User: The target is the phage-related pyocin activator protein PrtN from Neisseriales, possibly just one domain of it: MSRTAFLLMAQYEKPLIPLESAAADFLGISARLAKERAAAGTLPFPTMRLADSQKAPRLVHVDDLAKWIDETREDARKQWERSQV

The starting binder is a nanobody, numbered sequentially along its chain: QVQLVESGGGLVQAGDSLRLSCAASGLTVNTYLMGWFRQAPGREREFVASIFPNSNETYGTDSVKGRFAISRDNAKNTMYLQMNSLKPEDTAVYYCAAVDRPRGLYGTEYWGQGTQVTVSS

Predicted complex (target, then binder):
């Protein structure tokens, strides 16, 4: 677990975040599109259901969300460095 | 002024227990996300456990799950980390931390000075 995950828990007050909340906050997409991408496996982080039911909400663990955030930050830093003289 | 002061660290043998305390002033431990981090020499600081505001809900990293328990005493404005079945890999400086809940990733972070825990094999 990273420091980013600790800060995410401060924001959401729980270690498992509803997909629609994470998608709105970090991807800027609708709940419908988020569900479509989760089913297609095209989100930048894994999702899960805690129950064996299609009605169970999809969740994102703060560790997985934080990993994606930290990796995206590192990639952005590397791209920015390549654009410098 | 916010202060977080850790205590309770020391030198122990593998298998022993320790309880760390984080005494807070300038904030209320019940209304902030509170947690413990640790940093071993040459390693980056890593998350250990947290306790959620206005709740007894806690979360701990897998490496300490079942061995460490976080709690707080609102009357004493103090957070605790009970560490059982200590292993040499638990050797680190332990820090308590607090984050202003409404700001999340951009919130003000408060850190203690740390307390050393050394577990000999």
């Amino acid at each position: 677990m990273s420091r980013t995950a600790f800060l995410l828990m401060a924001q959401y007050e729980k270690p498992l975040i509803p997909l629609e909340s994470a998608a709105a906050d970090f991807l800027g997409i609708s709940a419908r599109l988020a569900k479509e991408r989760a089913a297609a496996g095209t989100l930048p982080f894994p999702t899960m259901r805690l129950a064996d039911s299609q009605k169970a909400p999809r969740l994102v663990h703060v560790d997985d969300l934080a990993k994606w955030i930290d990796e995206t930050r590192e990639d952005a830093r590397k791209q920015w460095e390549r654009s410098q003289v | 002024q916010v202060q977080l002061v850790e205590s309770g660290g020391g030198l122990v043998q593998a298998g022993d227990s320790l309880r760390l305390s984080c005494a807070a002033s300038g904030l209320t431990v019940n209304t902030y996300l509170m947690g413990w981090f640790r940093q071993a020499p040459g390693r980056e600081r890593e998350f250990v456990a947290s306790i959620f505001p206005n709740s007894n809900e806690t979360y701990g990293t897998d490496s300490v799950k079942g061995r460490f328990a976080i709690s707080r005493d609102n009357a004493k404005n103090t957070m605790y980390l009970q560490m059982n079945s200590l292993k040499p890999e638990d050797t680190a400086v332990y820090y308590c931390a607090a984050v202003d809940r409404p700001r999340g990733l951009y919130g003000t972070e408060y850190w203690g000075q740390g307390t050393q825990v050394t577990v000999s094999s």

How does it sit?

Advisor: Mainly against the target's first helix. Binder L33, F37, F47, S50, A97 and V99 surround target F6, while L105 reaches L7, L8 and F26. Binder F52 and Y59 cover M9 and the loop from E13 to P15, and Y59 hydrogen-bonds to strand residue H61. Salt bridges join binder R101 to E13 and binder E109 to R3. All structures and outcomes here are computed predictions about the interface, not measurements.

User: What does L33N/F52W/E57I/Y59N do? Binder L33 rests on target F6, M9 and A10, F52 on M9, E13 and K14, and Y59 on M1, M9, P15 and H61. E57 grazes E13.

Advisor: The mutant ranks lower than the start, which remains the incumbent. No reliable pose emerges. Small polar asparagines may cover M9 poorly, but the substitutions cannot be judged separately.

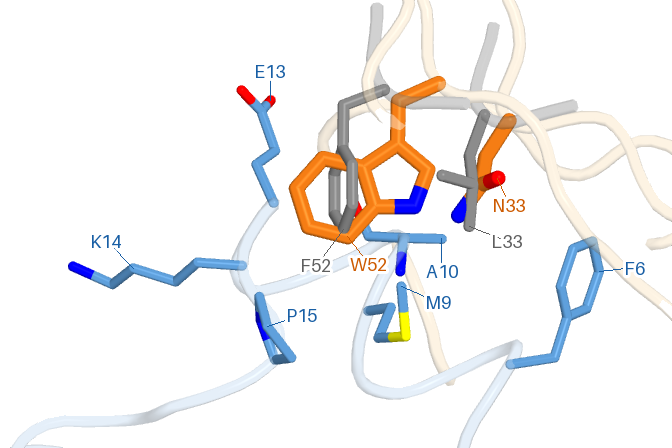
F52W and L33N near target F6, M9 and E13, with old side chains gray, new ones orange and target residues blue. The close-ups each come from a single predicted structure, whose polar contacts are dashed; the text goes by what most predictions agree on, which may be fewer bonds.

User: And R101N, at the CDR3 arginine that pairs with target E13?

Advisor: The modelled interface improves, making this the incumbent. N101 hydrogen-bonds to E13 and the backbone of A10, and binder P53 now meets E13, though the F37–R3 and S50–F6 contacts fade. A short amide plausibly suits the helix end, where backbone groups are available for bonding.

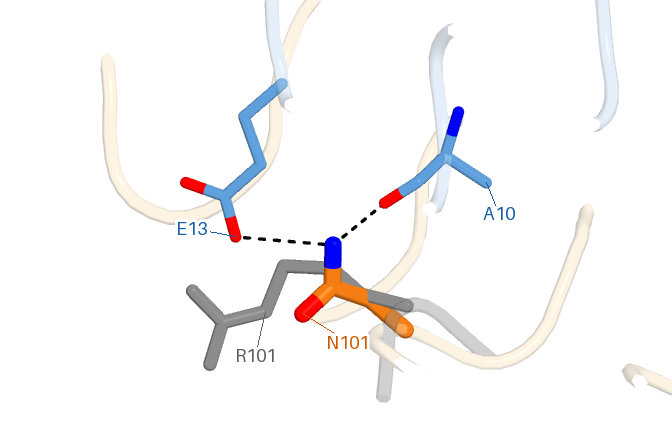
R101N beside target A10 and E13.

User: How about F52H/Y59K/D100P/E109D? F52 and Y59 cover the target's M9 and loop, E109 meets R3 and L7, and D100 has no steady partner.

Advisor: This is expected to be a much weaker binder than the incumbent, and its placement is uncertain. Making both aromatic positions more polar could spoil the packing, and proline could distort CDR3.

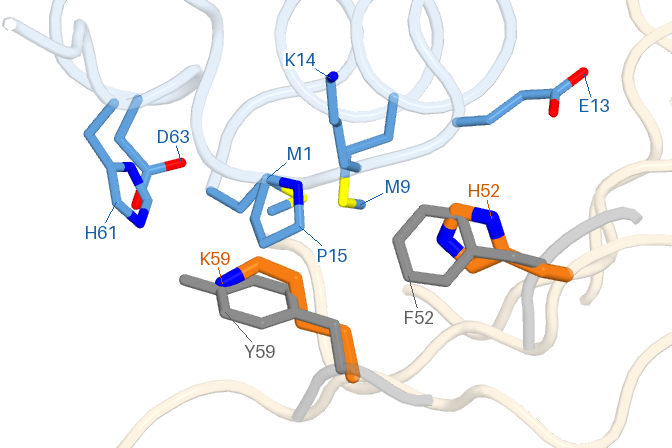
Y59K and F52H near target M9, E13, P15 and H61.

User: Binder G104 only brushes target L7, A10 and Q11. What happens with G104E?

Advisor: It is predicted to be deleterious, with no dependable pose. There may be little room for a charged side chain against the helix, or CDR3 may need glycine's flexibility.

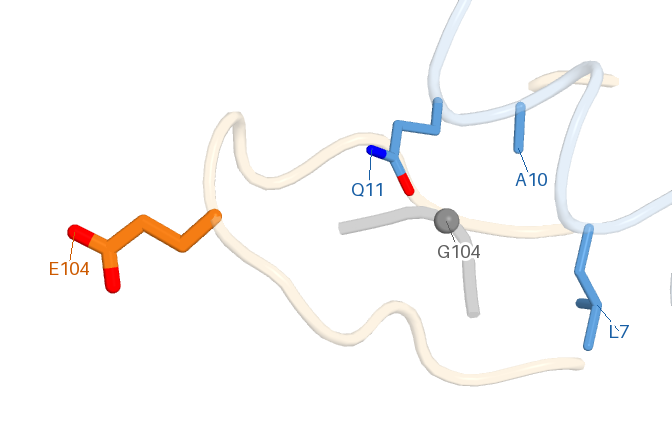
G104E laid onto the earlier design's pose, beside target L7, A10 and Q11.

User: What of E109I, where the glutamate lies on target L7 and forms a salt bridge with R3?

Advisor: The prediction is neutral, so the incumbent stays. I109 packs against R3, F6 and L7, and that nonpolar contact apparently offsets the lost charge pair.

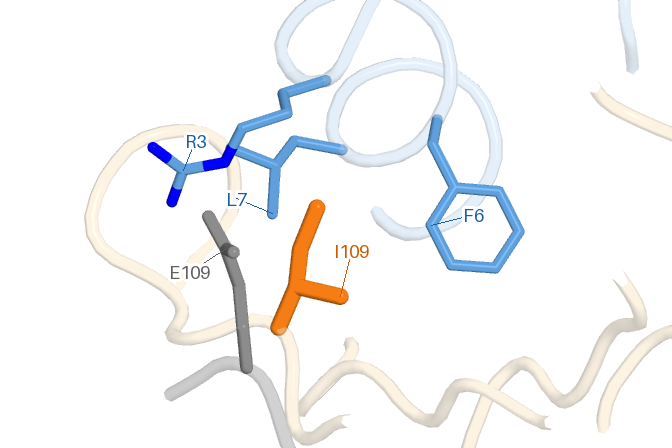
E109I against target R3, F6 and L7.

User: Does G107S matter? That CDR3 glycine has no consistent target contact.

Advisor: The mutant ranks lower and cannot be placed with confidence. The contacts offer no explanation, though loop shape may be affected in this background.

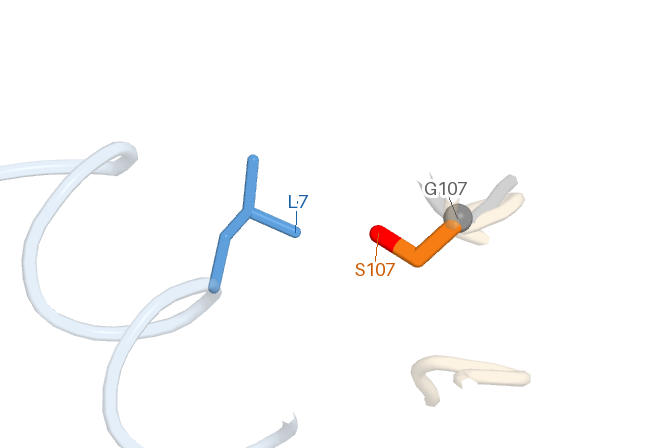
G107S near target L7.

User: Consider L33F/S50H/N101L/L105Y. L33 sits on target F6, M9 and A10, S50 skims F6 and M9, N101 bonds to A10 and E13, and L105 touches L7, L8 and F26.

Advisor: The modelled interface deteriorates sharply, leaving no trustworthy pose. Leucine cannot make the asparagine's side-chain hydrogen bonds, and the larger rings together may crowd the helix.

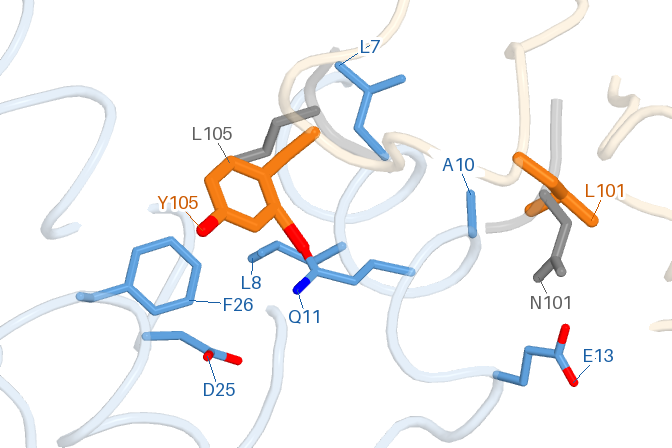
L105Y and N101L near target L7, L8, A10, E13 and F26.

User: And T31K/L33F/F52G/G107T? T31 and G107 make no steady contact, while L33 and F52 share target M9.

Advisor: It ranks far below the incumbent, with its position unresolved. Removing the ring that covers M9, E13 and K14 is a plausible cause, though it is not isolated here.

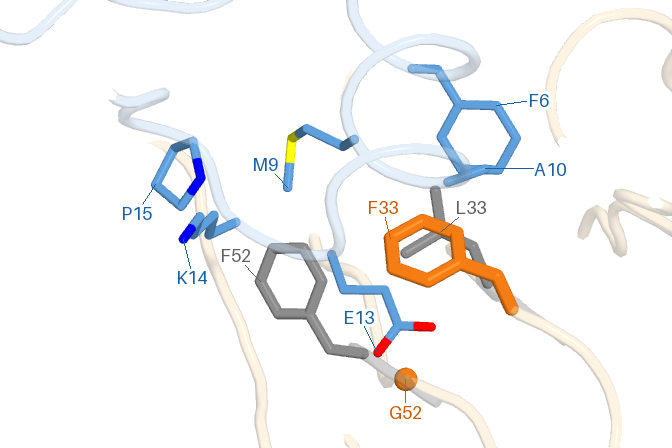
L33F and F52G near target F6, M9, A10 and E13.

User: What about L33F/P53V/N101R/E109I? L33 lies on target F6, M9 and A10, P53 on E13, and E109 on R3 and L7. N101 bonds to A10 and E13.

Advisor: This is expected to be a much stronger binder and becomes the incumbent. F33 covers the same residues as the leucine, and I109 lies on R3, F6 and L7. The binder backbone now hydrogen-bonds to E13 at V53 and N54, and to R3 at G107. L105 trades L7 for I69.

The restored R101 has no steady contact, so CDR2 seems to take over at E13. Fuller nonpolar packing around F6 may also help, but no single substitution earns the credit, and E109I alone was neutral.

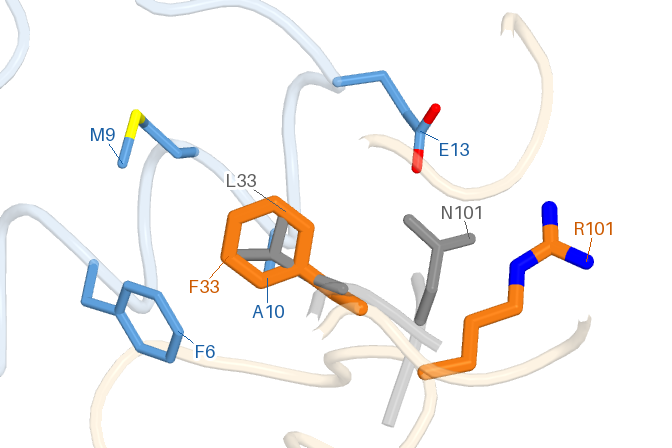
L33F and N101R with target F6, M9, A10 and E13.

User: On that background, how does T31K/A97S/R103A/G107S fare? A97 touches target F6 and the G107 backbone bonds to R3. T31 and R103 have no regular partner.

Advisor: It ranks higher, and all four substitutions carry into the new incumbent. A103 settles against A10, perhaps because a small side chain can approach the helix closely. S107 keeps the backbone bond, S97 only grazes F6, K31 stays free, and L105 loses a contact with T4. G107S was deleterious alone earlier, so its cost is either outweighed or dependent on context.

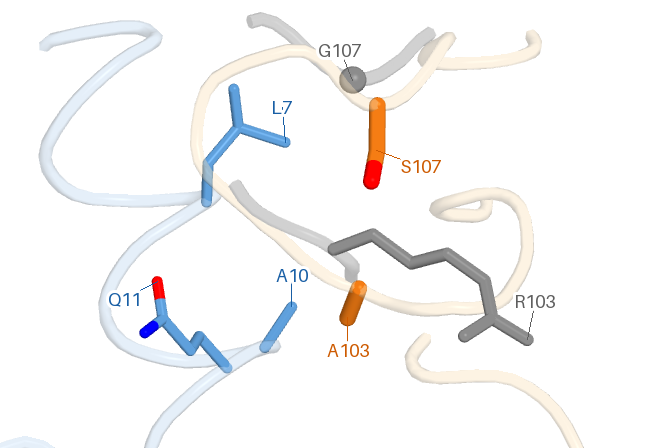
G107S and R103A near target L7, A10 and Q11.

User: What does F33W/S50D/F52W/I109A do? F33 and I109 flank target F6, S50 brushes F6 and M9, and F52 now spans M9, E13, K14 and P15.

Advisor: The predicted effect is strongly deleterious, and no convincing pose remains. The tryptophans may be too bulky, aspartate puts charge beside a nonpolar patch, and alanine shortens the reach toward the helix.

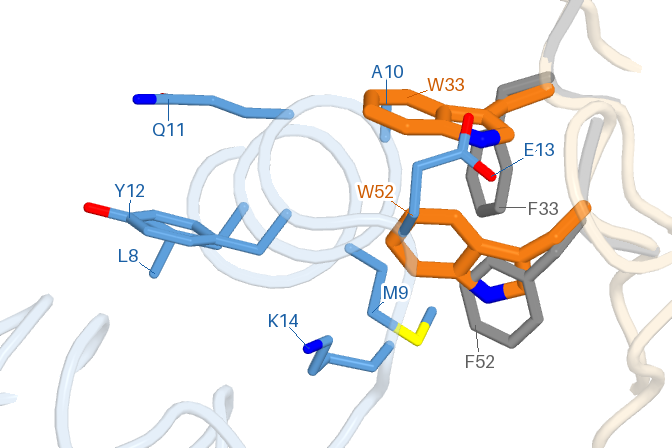
F33W and F52W laid onto the earlier design's pose, near target M9, A10, E13 and K14.

User: And F33W/N54D/A103L/I109T? F33 and A103 meet target A10, N54 touches E13, and I109 rests on R3, F6 and L7.

Advisor: A much weaker binder is expected, with no settled placement. Aspartate could repel E13, and the larger residues could crowd A10. F33W appears in both of these mutants, but never alone.

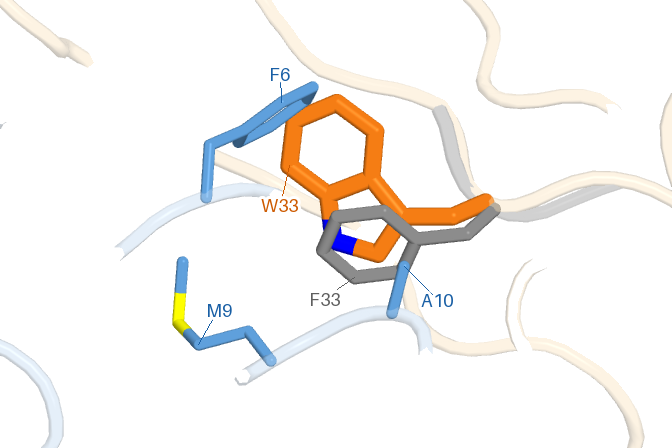
F33W laid onto the earlier design's pose, against target F6, M9 and A10.

User: How about S97R/V99A/G104N/L105K? V99 contacts target F6, L7 and A10, and L105 contacts L8, F26 and I69. S97 skims F6, and G104 skims L7 and Q11.

Advisor: The mutant ranks much lower and lacks a reliable pose. Charged side chains probably fit these hydrophobic surfaces badly, while alanine offers less packing than valine.

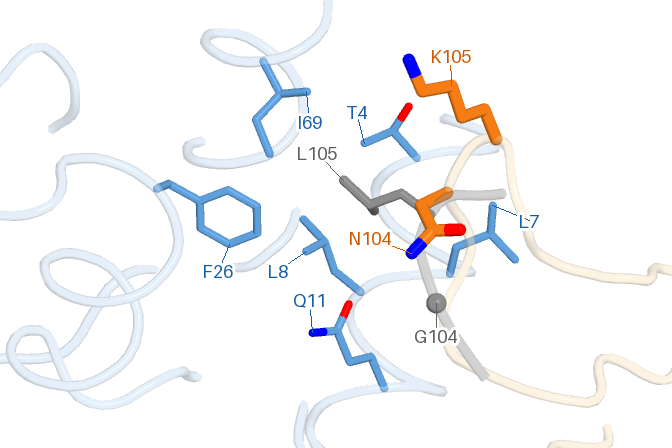
L105K and G104N laid onto the earlier design's pose, near target L8, Q11, F26 and I69.

User: What happens with V53K/Y59W/S97L/S107V? V53 and S97 lightly touch target E13 and F6, respectively. Y59 lies on M1, M9 and P15 and bonds to H61, and the S107 backbone bonds to R3.

Advisor: The modelled interface deteriorates greatly, and the binder's position is unclear. Tryptophan lacks tyrosine's hydroxyl, the likely partner for H61, but every substitution adds bulk, so crowding is also possible.

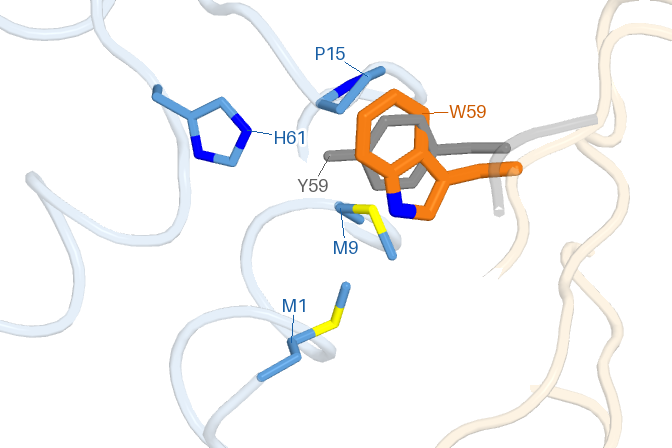
Y59W beside target M1, M9, P15 and H61.

User: And F52G/V53A/A103S/G104P? F52 spans target M9 and the loop, V53 grazes E13, A103 touches A10, and G104 brushes L7 and Q11.

Advisor: It ranks far lower. G52 hardly reaches E13, S103 leaves A10, and the F47–M9, L105–L8 and Y59–H61 contacts disappear. P104 does meet Q11, and binder A53 and S55 hydrogen-bond to E13, but these gains apparently cannot replace the lost packing.

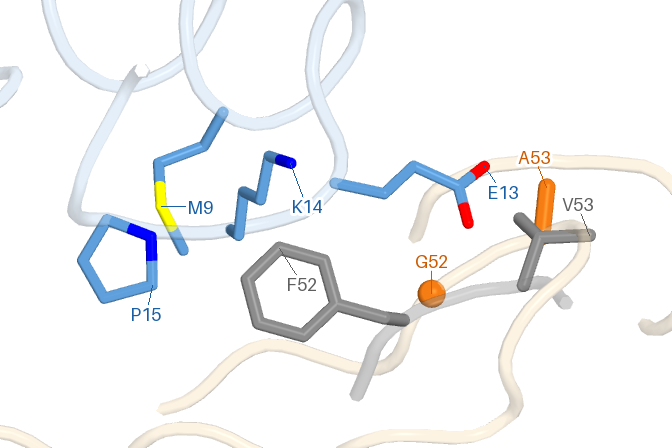
F52G and V53A with target M9, E13, K14 and P15.

User: What of F52V/V53S/L105V/I109A? F52 and V53 face the target's loop, L105 meets L8, F26 and I69, and I109 meets R3, F6 and L7.

Advisor: This is expected to be a far weaker binder. V52 retains only E13, V105 misses I69, and A109 loses steady contact. The Y59–H61 and S107–R3 bonds also go. S53 bonds to E13, Y59 reaches K14 and S97 packs on F6, yet the shorter side chains probably leave too much surface uncovered.

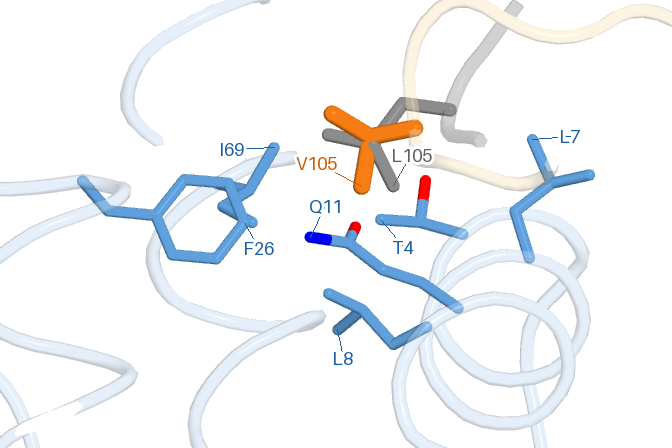
L105V near target L8, F26 and I69.

User: How does G35F/S50N/S97R/A103I fare? Binder G35, S50 and S97 all just brush target F6, and A103 rests on A10.

Advisor: It is predicted to be highly deleterious and yields no credible pose. Each substitution enlarges a small residue facing the helix, so light contact may signal tight clearance there.

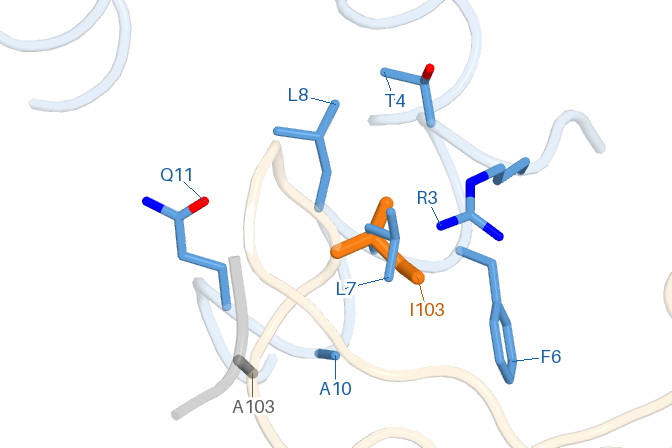
A103I laid onto the earlier design's pose, near target L7, A10 and Q11.

User: And F52H by itself, at the ring covering target M9, E13, K14 and P15?

Advisor: The modelled interface deteriorates markedly. H52 touches E13 and hydrogen-bonds to its backbone, but loses M9, K14 and P15, and the Y59–H61 bond disappears. That bond was also lost in the mutants carrying G52 or V52 that kept a pose. This suggests that phenylalanine both covers the loop and helps position Y59.

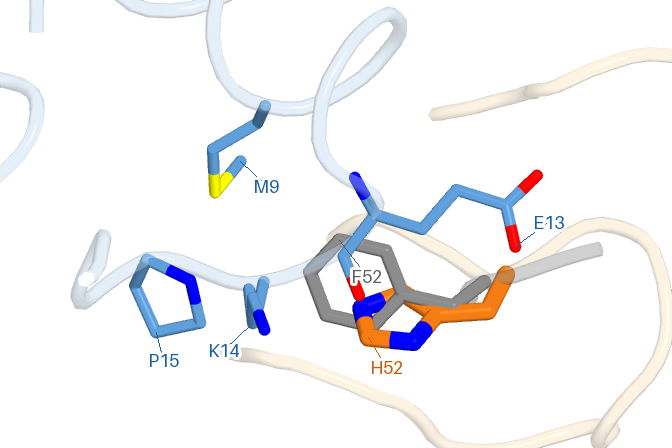
F52H beside target M9, E13, K14 and P15.

User: Which design ranks best overall?

Advisor: The one carrying T31K/L33F/P53V/A97S/R103A/G107S/E109I, with position 101 back to arginine. It ranks far above the start and has a confidently predicted interface.

Its sequence is: QVQLVESGGGLVQAGDSLRLSCAASGLTVNKYFMGWFRQAPGREREFVASIFVNSNETYGTDSVKGRFAISRDNAKNTMYLQMNSLKPEDTAVYYCSAVDRPAGLYSTIYWGQGTQVTVSS

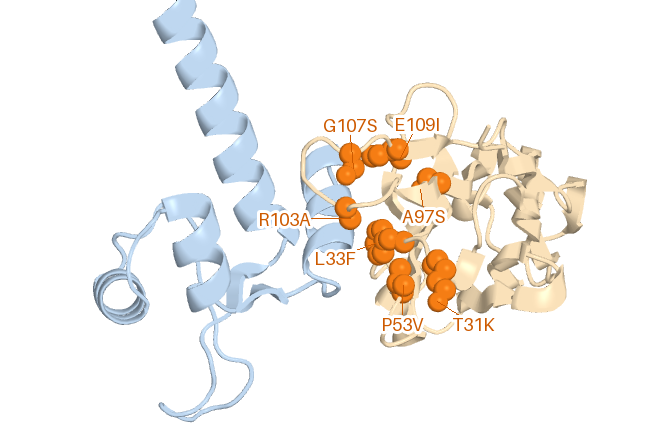
The whole final complex, with the target pale blue, the binder pale orange and side chains that differ from the start as orange spheres.

User: So what does this target want from a binder?

Advisor: The predictions favor nonpolar coverage of its first helix. Binder F33, F37, F47, V99 and I109 enclose target F6, A103 meets A10, and L105 reaches L8, F26 and I69. Glutamate served about as well as isoleucine at 109 when compared directly.

At the target's loop, the clearest preference is for phenylalanine at binder position 52, beside a Y59 that can bond to H61. Polar contacts sit at the edges, with N54 against E13 and the backbone of 107 bonded to R3. Neither starting salt bridge is needed in the best design.

The predictions disfavor replacing F52 or putting glutamate at 104. Less certainly, because the substitutions came in groups, they favor small residues at 35, 50, 97 and 103, and argue against tryptophan at 33 or 59, charge against the hydrophobic patches, and shorter side chains at 99, 105 and 109. Extra hydrogen bonds to E13 do not appear to make up for lost packing.